Interviewer: What surface does this minibinder cover on its target, a bacterial response regulator receiver domain-containing protein?

The target sequence is: MDRTPLILLAERDPYAADFTEHFLRTEGYEVNRVLSAEDALTSAAENPPDVVVVDLLISGANGQRLCSQLLERTRAAVIAISSLASAEAAYSVGAAAFLQKPIEPLELVTEVQKMLNPDAPYPEGKQP

The starting binder is: QSFKKERERIYIEIMISILKELVEKNPDKETIIQYVKAIIKIAKKYGLFEFIDAVKEIYEKIQQ

Structure prediction before any mutation:
């Protein structure tokens, strides 16, 4: 908490990436943008992110594998975004949240905030 | 709430600024329409009707 949170944004569409980066930077986050799954993994290794936002269509079917690889190689939470109607693919590889495009900016920012503040007043479960 | 409304207003202003540049640079019409629809959805949800004219202008330009 003694530095600006770093968001890794994996999005191939430069205009969608511009929108999303501006939304996140408006909330005070630092953003690293990458266009491919390979660059996402390299960036995450060099500058470990706190949260990753991944478009599942970044390389077609490779977006699900990218999510799995990021979860194996970092401690970052992964938010999956996609034009697809179903969230099943994202959750099957361990994404913490899924947002269907077109993304409402406030919904995205809210999910990022949840990932960055996992200790917010969220009871883990009832005490037995 | 006015806090969420003001945040979404800022985000819509960003989207419109980017879309105006896209329209001037020979845009992908389907991409523009996707984001116009997103703006309209948000504007209706939060009562942000000040953007109607700007969105209409963008839509009309891509129909030329």
């Amino acid at each position: 908490m003694d530095r600006t949170p770093l968001i890794l944004l994996a999005e191939r569409d430069p205009y969608a990436a511009d929108f999303t980066e501006h939304f996140l930077r408006t909330e005070g986050y630092e953003v690293n943008r990458v266009l491919s799954a390979e660059d996402a993994l390299t960036s995450a290794a060099e500058n470990p992110p706190d949260v990753v936002v991944v478009d599942l269509l970044i390389s077609g079917a490779n977006g699900q594998r990218l999510c799995s690889q990021l979860l194996e190689r970092t401690r970052a939470a992964v938010i999956a975004i996609s034009s697809l109607a179903s969230a099943e693919a994202a959750y099957s590889v361990g994404a913490a949240a899924f947002l269907q495009k077109p993304i409402e900016p406030l919904e995205l920012v809210t999910e990022v905030q949840k990932m960055l503040n996992p200790d917010a007043p969220y009871p883990e479960g009832k005490q037995p | 709430q006015s806090f969420k409304k003001e945040r979404e207003r800022i985000y819509i202003e960003i989207m419109i600024s980017i879309l105006k540049e896209l329209v001037e640079k020979n845009p992908d019409k389907e991409t523009i329409i996707q984001y116009v629809k997103a703006i309209i959805k948000i504007a209706k949800k939060y009562g942000l009707f000040e953007f109607i004219d700007a969105v209409k202008e963008i839509y009309e330009k891509i129909q030329q």

Designer: Two binder helices cover a hydrophobic patch formed by the target's Tyr15, Phe19, Phe23, Pro105 and Leu106, bordered by its acidic Glu27 and Glu104. The structures are computed rather than measured, so every effect on binding is a prediction.

Interviewer: What does Y46F do in the binder's second helix?

Designer: Tyr46 hydrogen-bonds to target Glu104. The change brings a large predicted loss, with no reliable bound arrangement. Phenylalanine lacks only the hydroxyl, so that bond probably matters.

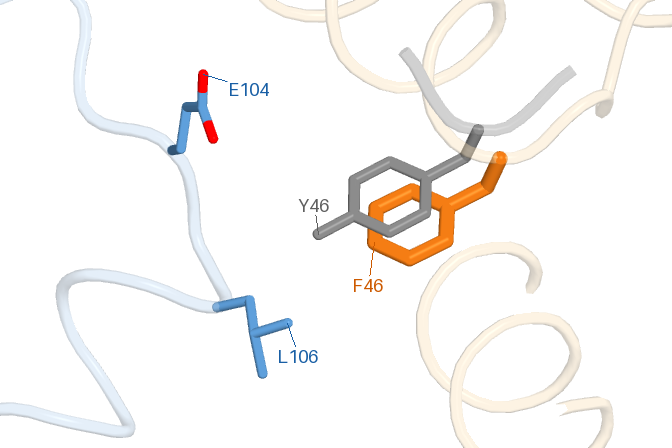
Y46F beside target Glu104 and Leu106, with the old side chain gray, the new one orange and target residues blue. Here and below, any dashes link polar atoms that lie close in one sampled model; the text follows the consensus of the predictions, so the two can differ.

Interviewer: And K45F, next door?

Designer: Binder Lys45 forms a salt bridge with target Glu104. Computed binding drops sharply, and the binder's placement becomes uncertain. An uncharged ring presumably suits this acidic edge poorly.

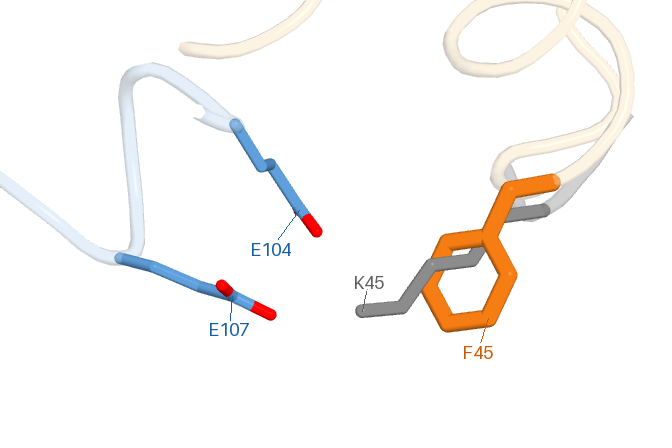
K45F laid onto the earlier design's pose, near target Glu104 and Glu107.

Interviewer: What about Q34E, earlier in that helix?

Designer: Gln34 only grazes target Pro102. The variant ranks about the same, so the starting design stays. Glutamate rests against that proline, which offers no partner for its charge.

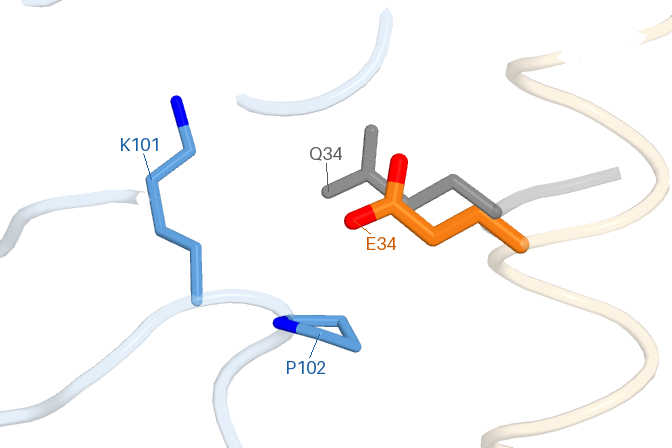
Q34E with target Lys101 and Pro102.

Interviewer: How does A38L fare, a turn along?

Designer: Binder Ala38 sits against target Pro102. This is a predicted gain and becomes the running best. Leucine keeps that contact and reaches target Glu104, probably filling space that alanine leaves empty.

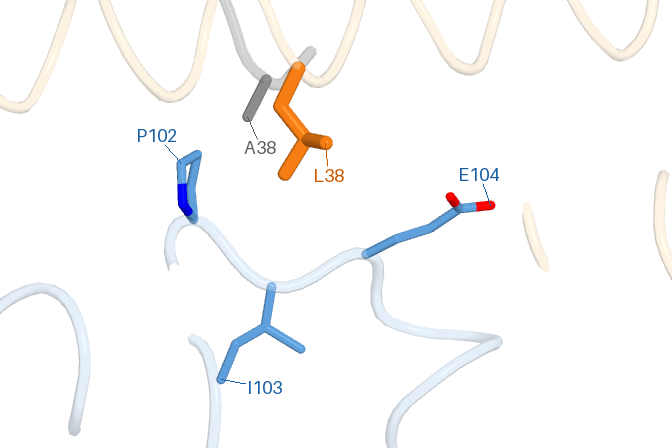
A38L with target Pro102, Ile103 and Glu104.

Interviewer: What happens with Q1S and R7K together?

Designer: Gln1, at the binder's tip, has no lasting target contact, while Arg7 in the first helix pairs with target Glu27. Computed binding goes up, and both changes carry forward. Ser1 stays off the target, and Lys7 keeps the salt bridge while also packing against Glu27. That fit may help, but neither change is tested alone.

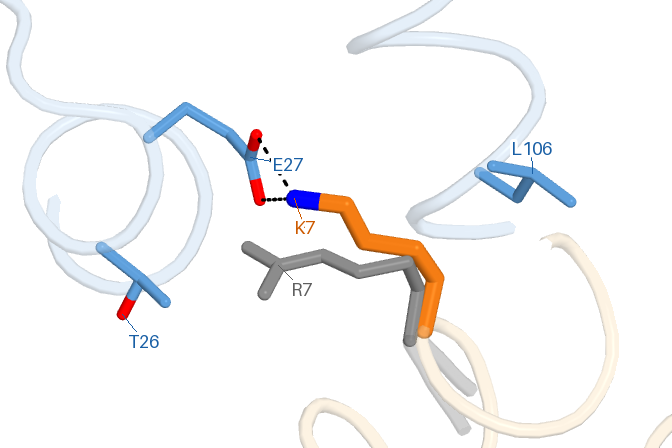
R7K with target Thr26, Glu27 and Leu106.

Interviewer: And L22F, farther along the first helix?

Designer: Leu22 touches target Tyr15. The variant ranks better and becomes the running best. Phe22 meets target Pro14, Tyr15 and Asp18, suggesting that a broad ring covers this end more fully. Binder Leu19 and the backbone of binder Asp28 also engage that tyrosine, though some packing is lost elsewhere.

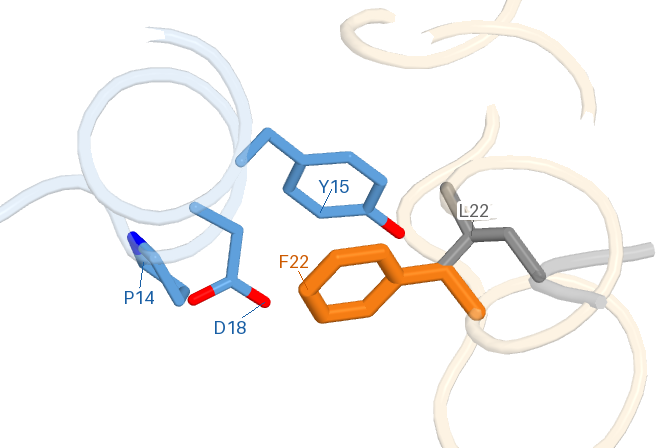
L22F with target Pro14, Tyr15 and Asp18.

Interviewer: What comes of I14V with I32V?

Designer: Ile14, in the binder's first helix, lies against target His22 and Phe23, while Ile32, in its second, touches target Tyr15. The pair gives a predicted loss and is dropped. Val14 retains only His22, and Val32 has no steady contact. The shorter side chains probably reach these rings less well, though their separate effects are unknown.

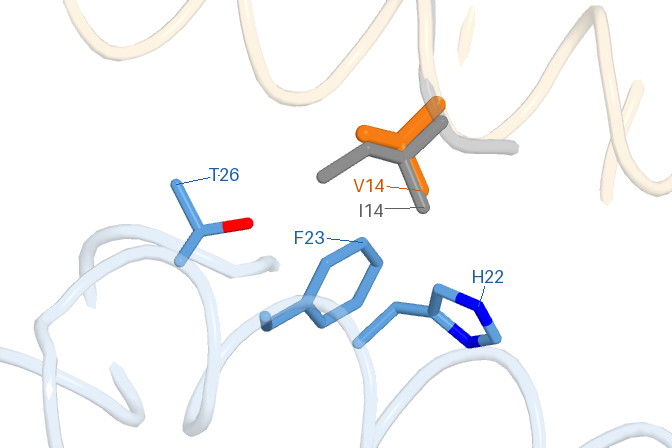
I14V with target His22, Phe23 and Thr26.

Interviewer: How about K7L with Y11Q, both in the first helix?

Designer: Lys7 pairs with target Glu27. Tyr11 hydrogen-bonds to the same glutamate and nestles among target Phe23, Pro105, Leu106 and Val109. The variant ranks far worse, and no dependable complex emerges. Removing a charge and a well-packed ring together likely strips away too much support.

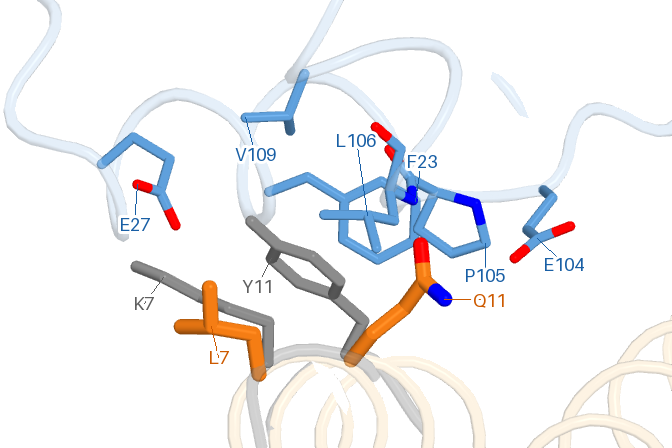
Y11Q and K7L laid onto the earlier design's pose, near target Phe23, Glu27, Pro105, Leu106 and Val109.

Interviewer: What does S2P do?

Designer: Ser2 begins the binder's first helix and makes no consistent target contact. Computed binding is essentially level, so serine stays. Pro2 is also off the interface, and the contacts that shift elsewhere seem to balance out.

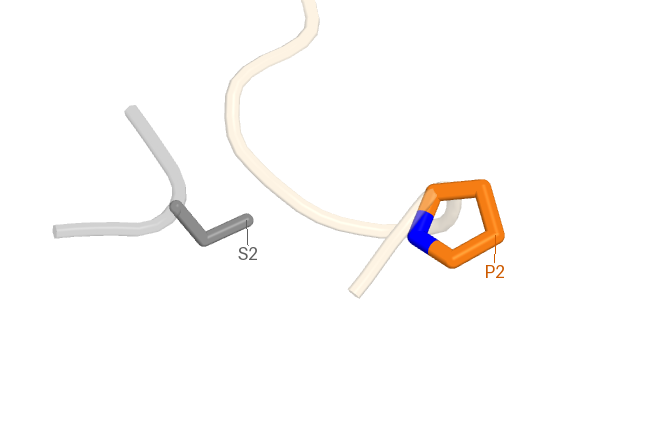
S2P with the old binder laid onto the new pose and no target residue close enough to draw.

Interviewer: And Y11M with L19I, along that helix?

Designer: Tyr11 has its hydrophobic contacts and its bond to target Glu27, while binder Leu19 touches target Tyr15 and Phe19. Computed binding goes down, so neither change is kept. Met11 meets target Phe23, Thr26, Glu27 and Pro105 without that hydrogen bond, and Ile19 keeps only target Phe19. Methionine may replace the ring only partly, but either change could contribute.

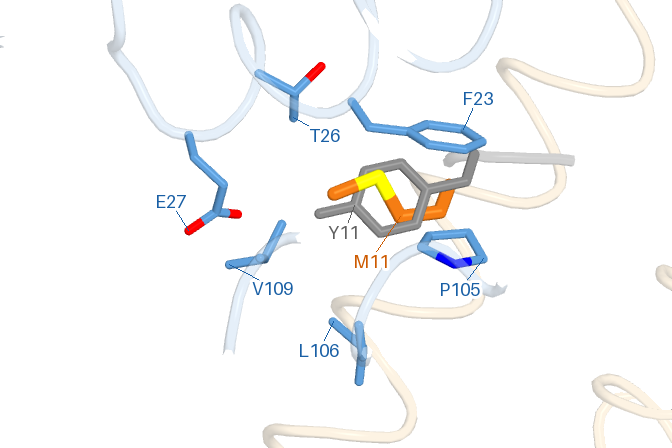
Y11M with target Phe23, Thr26, Glu27, Pro105, Leu106 and Val109.

Interviewer: What about P27K with K45M?

Designer: Pro27, in the loop between the binder's helices, brushes target Tyr15, and binder Lys45 pairs with target Glu104. The predicted loss is large, with no trustworthy placement. As with K45F, removing that salt bridge is a plausible cause, although the loop change may also hurt.

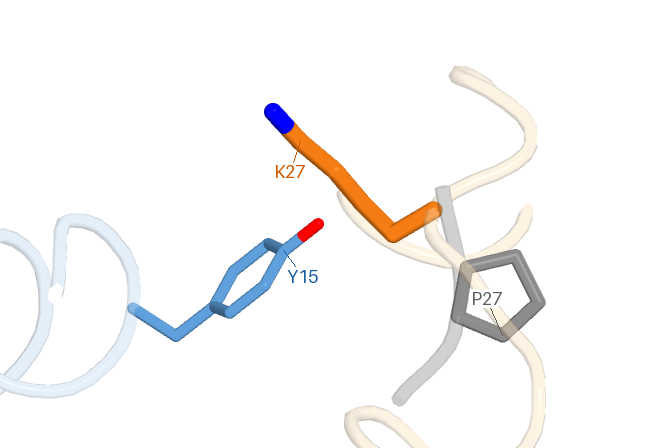
P27K beside target Tyr15.

Interviewer: And P27A by itself?

Designer: Again the proline starts in slight contact with target Tyr15. This variant ranks better and is the new running best. Ala27 settles against the ring, and binder Lys25 gains a salt bridge to target Asp18, although binder Leu19 loses its contacts. A small residue without proline's rigidity may let the loop sit more comfortably.

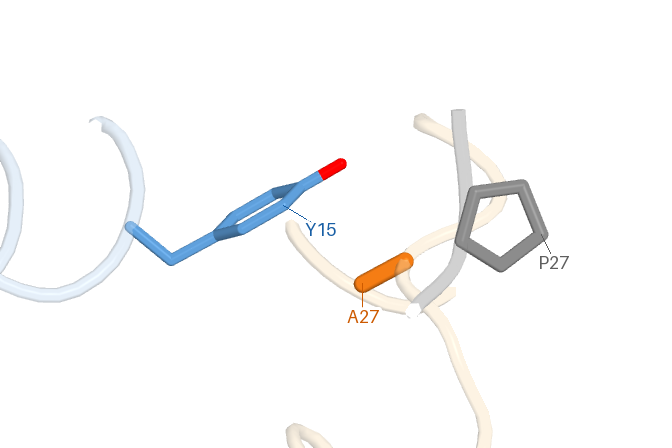
P27A beside target Tyr15.

Interviewer: How do Y11S and L38M fare together?

Designer: Binder Tyr11 spans the hydrophobic patch and target Glu27, while binder Leu38 now touches target Phe19, Pro102, Ile103 and Glu104. Computed binding falls steeply. Ser11 reaches only target Leu106, Met38 loses Ile103, and the salt bridges from binder Lys25 and Lys45 disappear. The missing ring is a likely cause, but this pair cannot establish that.

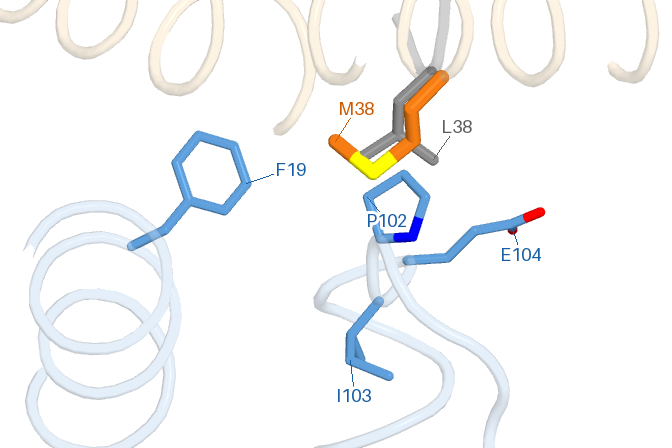
L38M with target Phe19, Pro102, Ile103 and Glu104.

Interviewer: What of I10L?

Designer: Ile10, in the binder's first helix, has no stable target contact. The ranking hardly moves, and isoleucine stays. Leucine makes none either, which probably explains the indifference.

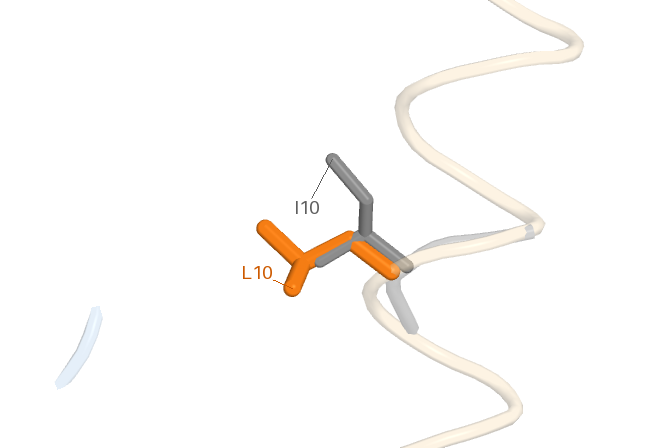
I10L, with no target residue close enough to draw.

Interviewer: And A27L, back in the loop?

Designer: Binder Ala27 rests on target Tyr15. The result is a large predicted loss, so alanine remains. Leucine still touches that tyrosine, but contacts shift along the first helix, with binder Lys7 and Tyr11 losing target Leu106. Extra bulk may nudge the binder out of position, though the contacts alone don't explain so large a drop.

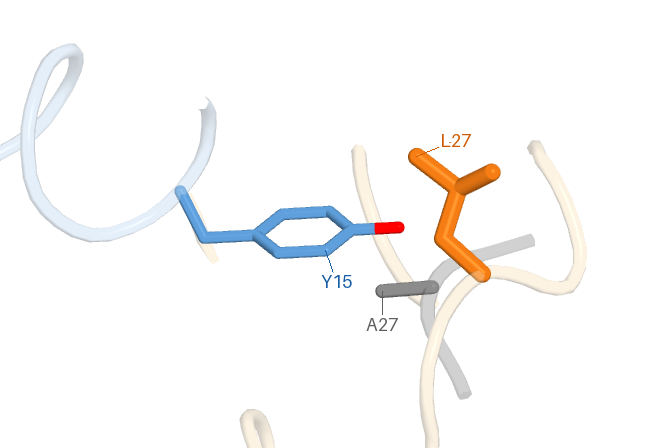
A27L beside target Tyr15.

Interviewer: What does Y11S do alone?

Designer: Binder Tyr11 contacts target Phe23, Pro105, Leu106 and Val109 and bonds to target Glu27. The variant ranks far worse. Serine retains only Leu106, and binder Lys7 loses its salt bridge. This change is therefore damaging even without L38M, probably because serine is too short to fill the space or bring its hydroxyl to Glu27.

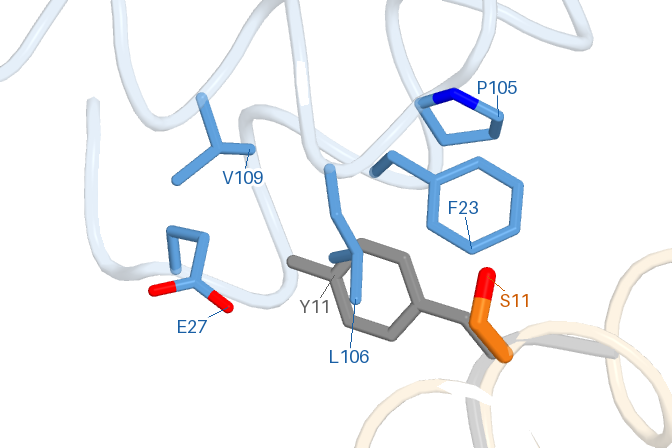
Y11S with target Phe23, Glu27, Pro105, Leu106 and Val109.

Interviewer: Which design ranks best overall?

Designer: The one carrying Q1S, R7K, L22F, P27A and A38L. It ranks far better than the start, and its interface is confidently predicted.

Its sequence is: SSFKKEKERIYIEIMISILKEFVEKNADKETIIQYVKLIIKIAKKYGLFEFIDAVKEIYEKIQQ

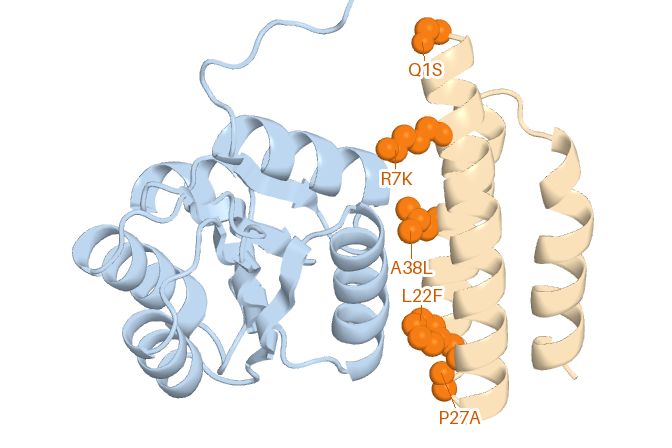
The final complex, with the target pale blue, the binder pale orange and side chains that differ from the start as orange spheres.

Interviewer: So what does this target want from a binder?

Designer: The predictions favor a hydrophobic center, with binder Tyr11, Ile14, Met15 and Ile18 covering the patch around target Phe19 and Phe23, and the tyrosine also bonding to target Glu27. They favor leucine at binder position 38, near target Pro102, and an aromatic ring at binder position 22 with a small alanine at 27, both against target Tyr15.

Around the rim they favor positive charges, with binder Lys7 facing target Glu27, Lys25 facing target Asp18, and Lys41 and Lys45 facing target Glu104. Binder Tyr46 also looks worth keeping, although its hydrogen bond is not among the final contacts. In the binder, the predictions argue against replacing Tyr11, removing the charge at 45, putting a bulky side chain at 27, or shortening Ile14 and Ile32 together.